Client: The target is the conjugal transfer protein TraF from Vibrio: MKKLVTAIITLCLVSPISLAQPLSEQKFNERYGLWFAFESTCSPCLKFAPTLYQFATKHGLYLQAISKDAKPLRSWPGPWAKNENAVLYRLGIEEYPTPTLLLFDSHSGERMLIGVGLMTEEQLKTRIYELTNIALGDVQ

The starting nanobody is: QVQLVESGGGLVQAGGSLRLSCAASGFALDQSYNAWYRQAPGKEREWVAAISNIPSKTKYADSVKGRFTISRDNAKNTVYLQMNSLKPEDTAVYYCYVFLDGRYWGQGTQVTVSA

Consultant: The structures and binding effects are all computed, not measured, and may be mistaken.

Client: Numbering each chain sequentially, what does Q31H do in the binder's CDR1?

Consultant: It ranks lower. Gln31 hydrogen-bonds to target Trp35 and the backbones of Lys82 and Glu84, and rests against Val87. Histidine may not reproduce that network, though its placement is too uncertain to tell.

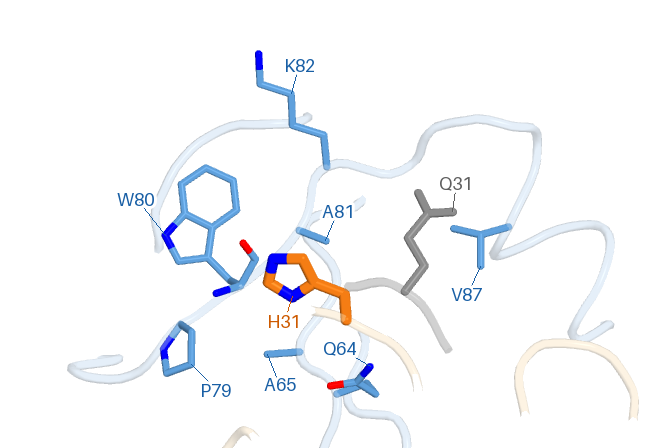
Q31H near target Lys82 and Val87, with the old side chain gray, the new one orange and target residues blue. Throughout, dashed lines are the polar contacts of just the one model drawn; the text counts only contacts that most of the models share.

Client: What about Y97R in CDR3?

Consultant: Predicted affinity is much lower. Tyr97 lies against target Ser106 and hydrogen-bonds to its backbone. No reliable pose emerges with arginine, perhaps a poor substitute for the rigid ring.

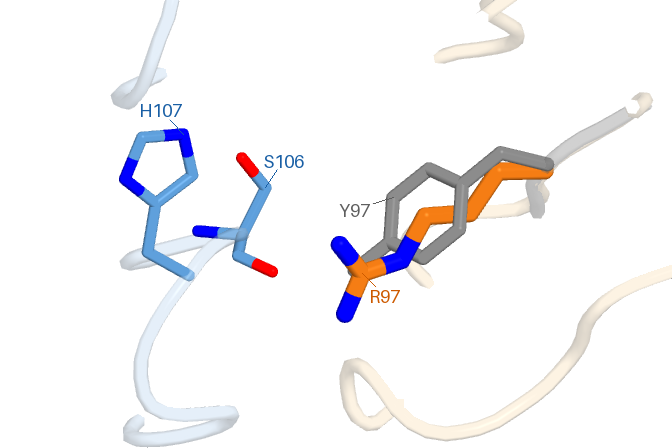
Y97R overlaid on the parent's pose, beside target Ser106 and His107.

Client: And Q31N?

Consultant: The modelled interaction gets weaker. Asparagine still touches target Val87 but loses the bonds to Trp35, Lys82 and Glu84. The same amide, one carbon shorter, probably cannot reach.

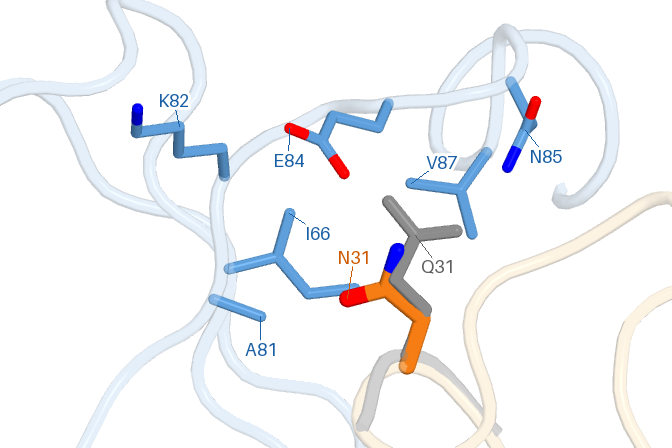
Q31N among target Lys82, Glu84 and Val87.

Client: How does L100G in CDR3 fare?

Consultant: It is predicted to destabilize the complex greatly. Leu100 sits against target Trp35 and Leu91. Glycine presumably leaves that hydrophobic patch uncovered, although this design cannot be placed reliably.

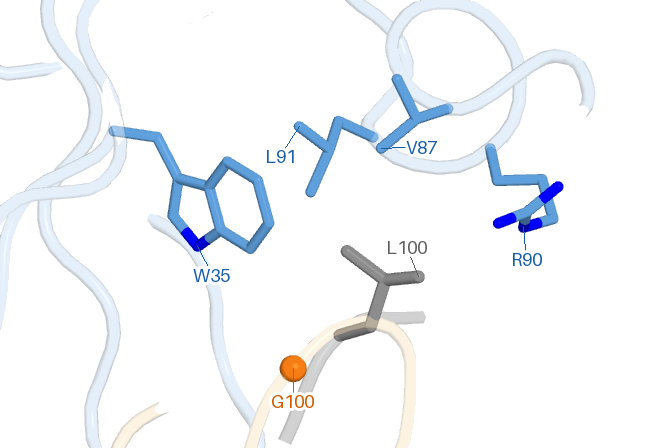
L100G beside target Trp35, Val87 and Leu91.

Client: What happens with S32A in CDR1?

Consultant: It ranks higher and becomes the parent for subsequent designs. Ala32 keeps the backbone hydrogen bond to target Gln64 and adds one to Tyr62. Removing the hydroxyl may let the loop settle closer.

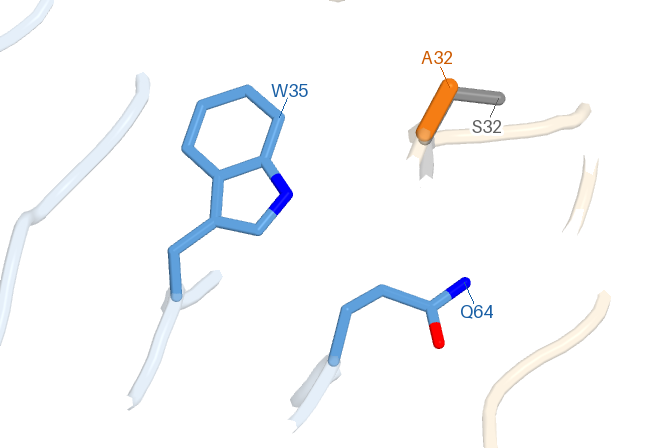
S32A near target Trp35 and Gln64.

Client: And I54F+R103D, in CDR2 and CDR3?

Consultant: Predicted affinity falls sharply, with no dependable pose. In the parent, Ile54 contacts target Tyr53 and Trp76, while Arg103 bonds to the target's His107 backbone and lies along Ser108 and Gly109. Added bulk, reversed charge or both could be responsible.

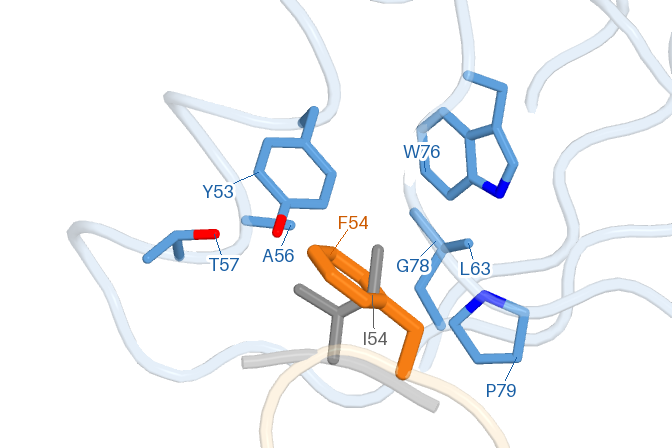
I54F among target Tyr53, Leu63 and Trp76.

Client: What does L100Y do?

Consultant: It ranks far lower, and its binding geometry is uncertain. The parent's Leu100 nestles among target Trp35, Val87 and Leu91. Taken with glycine, this suggests a site suited to a medium aliphatic side chain.

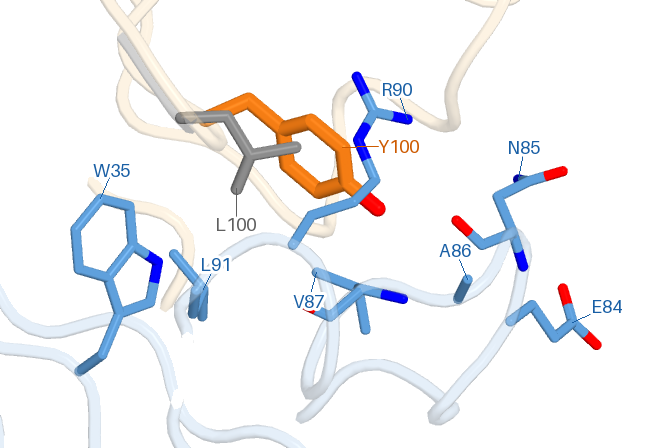
L100Y overlaid on the parent's pose, near target Trp35, Val87 and Leu91.

Client: How about D30I+K57G, in CDR1 and CDR2?

Consultant: The pair is predicted to stabilize the complex, and both changes carry forward. Ile30 touches target Ala81 as aspartate did, plausibly a better match for that nonpolar group. Lys57 had no persistent partner, and Gly57 only grazes target Gly60 to Tyr62. Binder Ser56 gains a bond to target Thr57, while binder Lys59 loses its bond to Gly60. Neither change can be credited alone.

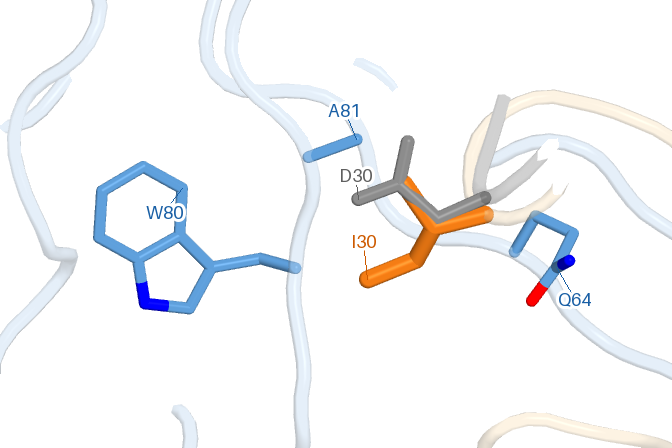
D30I beside target Gln64, Trp80 and Ala81.

Client: And Y33L+S56A, in those same loops?

Consultant: The modelled interaction gets much weaker. Leu33 keeps target Tyr62 and Phe104 but trades Ser106 for Trp35. Ala56 touches target Thr57 but lacks the hydroxyl that bonded to its backbone. Binder Tyr97 also loses its bond to Ser106. Either change could contribute.

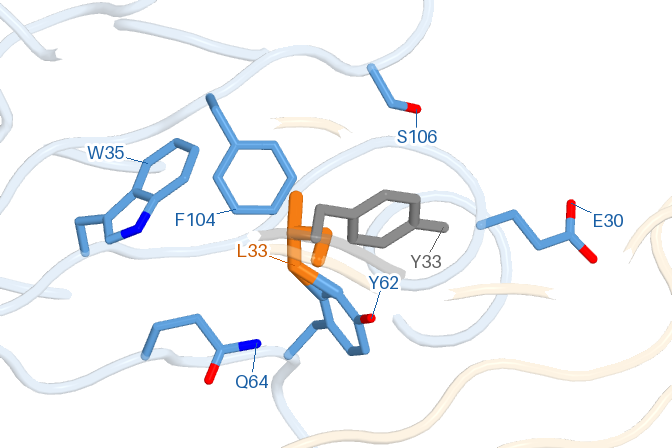
Y33L among target Trp35, Tyr62, Phe104 and Ser106.

Client: What about Y33H alone?

Consultant: Predicted affinity is lower. Histidine retains target Tyr62 and Phe104 but no longer meets Ser106, suggesting that tyrosine's longer reach matters.

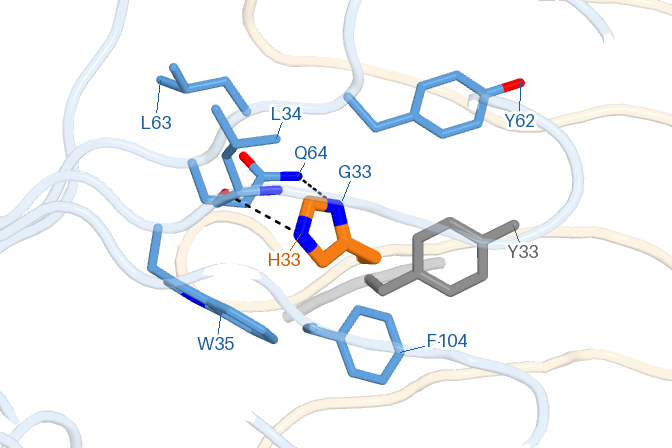
Y33H near target Tyr62 and Phe104.

Client: What comes of P55Q+Y97V, in CDR2 and CDR3?

Consultant: That design ranks far lower. Position 55 stays peripheral, brushing target Thr57 instead of Tyr53. Val97 loses tyrosine's packing and hydrogen bond with target Ser106. That seems the likelier cause, but removing proline could also loosen CDR2, which loses bonds to target Leu63 and Thr57.

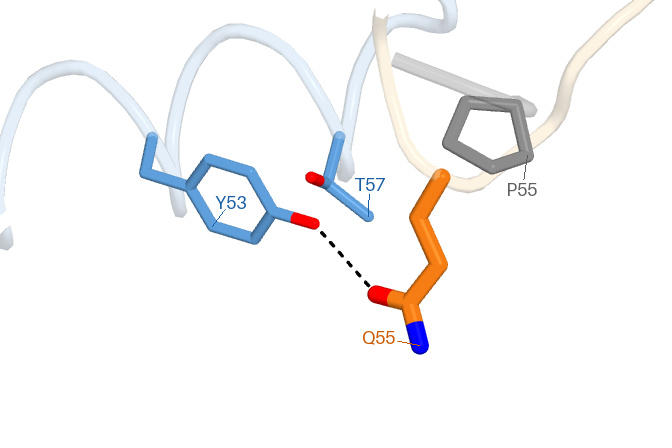
P55Q beside target Tyr53 and Thr57.

Client: And N53L in CDR2?

Consultant: The modelled interaction gets stronger, making this the new parent. Leu53 gives up asparagine's hydrogen bond to target Gln64, still rests against Gln64 and Pro79, and adds Ala65. It also restores a backbone pairing with target Leu63 seen in the starting design. Nonpolar packing and backbone alignment apparently outweigh the lost bond.

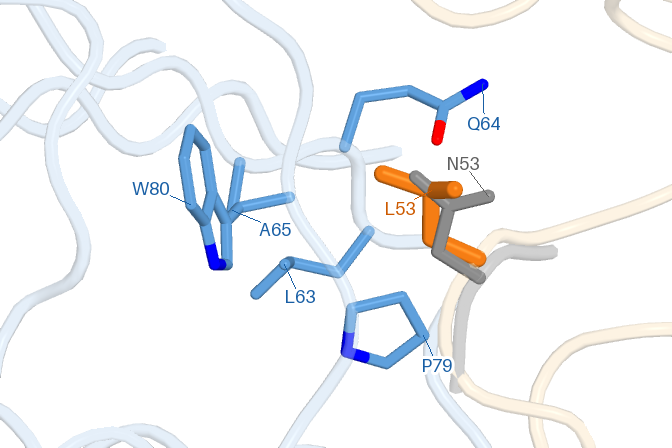
N53L among target Leu63, Gln64, Ala65 and Pro79.

Client: What does I54L do next door?

Consultant: It is predicted to destabilize the complex. Leucine keeps target Tyr53 and Leu63 but loses Trp76. The side chains are the same size, so branching probably determines the fit.

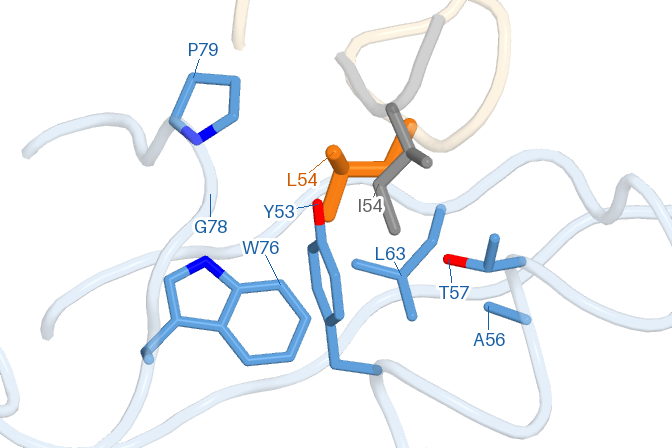
I54L near target Tyr53, Leu63 and Trp76.

Client: How does Y33W+S56H fare?

Consultant: Predicted affinity is much lower, which the direct contacts hardly explain. Trp33 keeps target Tyr62, Phe104 and Ser106, and His56, like serine, only skims the surface. Binder Asn34, Ile51 and Ser52 do lose hydrogen bonds to target Tyr62 or Leu63, so added bulk may disturb that alignment.

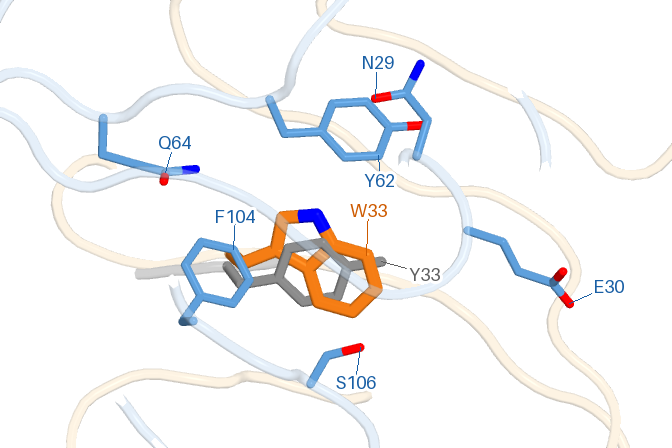
Y33W among target Tyr62, Phe104 and Ser106.

Client: What about D101M in CDR3?

Consultant: The modelled interaction gets far weaker. Asp101 forms a salt bridge with target Arg90, whereas neutral methionine finds no lasting partner. The binder shifts, and its Gln31 loses bonds to target Trp35 and Lys82, suggesting that the charge pair anchors the pose.

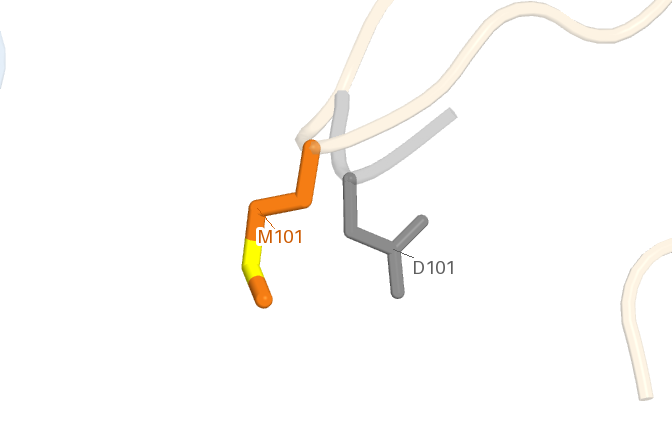
D101M, with the parent overlaid on the new pose and no target residue near enough to draw.

Client: And G102E+Y104L, also in CDR3?

Consultant: It ranks about level, so the parent stays. Gly102 and Tyr104 only brush target Arg111 and Arg90, respectively, and their replacements make no sustained contact. Both positions appear peripheral.

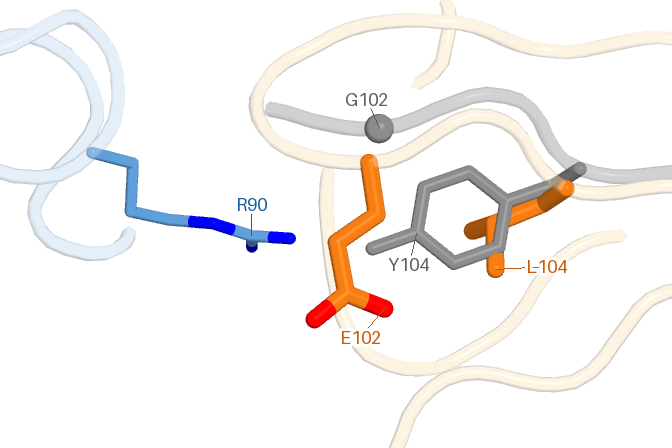
G102E+Y104L near target Arg90.

Client: Which design is best overall?

Consultant: D30I+S32A+N53L+K57G, which has a confidently modelled interface and ranks far higher than the start: QVQLVESGGGLVQAGGSLRLSCAASGFALIQAYNAWYRQAPGKEREWVAAISLIPSGTKYADSVKGRFTISRDNAKNTVYLQMNSLKPEDTAVYYCYVFLDGRYWGQGTQVTVSA

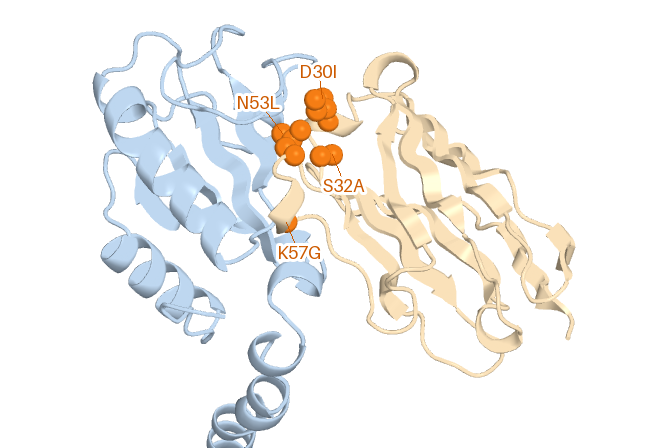
The final complex, with the target pale blue, the binder pale orange and side chains differing from the start as orange spheres.

Client: What does this target want from a binder?

Consultant: The predictions favor closely fitted aliphatic side chains: Leu100 against target Trp35, Val87 and Leu91; Ile54 against target Tyr53, Leu63 and Trp76; and Leu53 against target Ala65 and Pro79. They also favor a small Ala32 and, as a pair, Ile30 with Gly57.

The preferred polar anchors are Gln31 reaching the target's Lys82 and Glu84 backbones, Tyr97 bonding to target Ser106, and acidic Asp101 facing target Arg90. Binder Tyr33 spans target Tyr62, Phe104 and Ser106.

The predictions argue against shortening binder Gln31, neutralizing Asp101, replacing Tyr33 or Tyr97, or reshaping Ile54 or Leu100. Even conservative swaps can lower predicted affinity when reach or branching changes.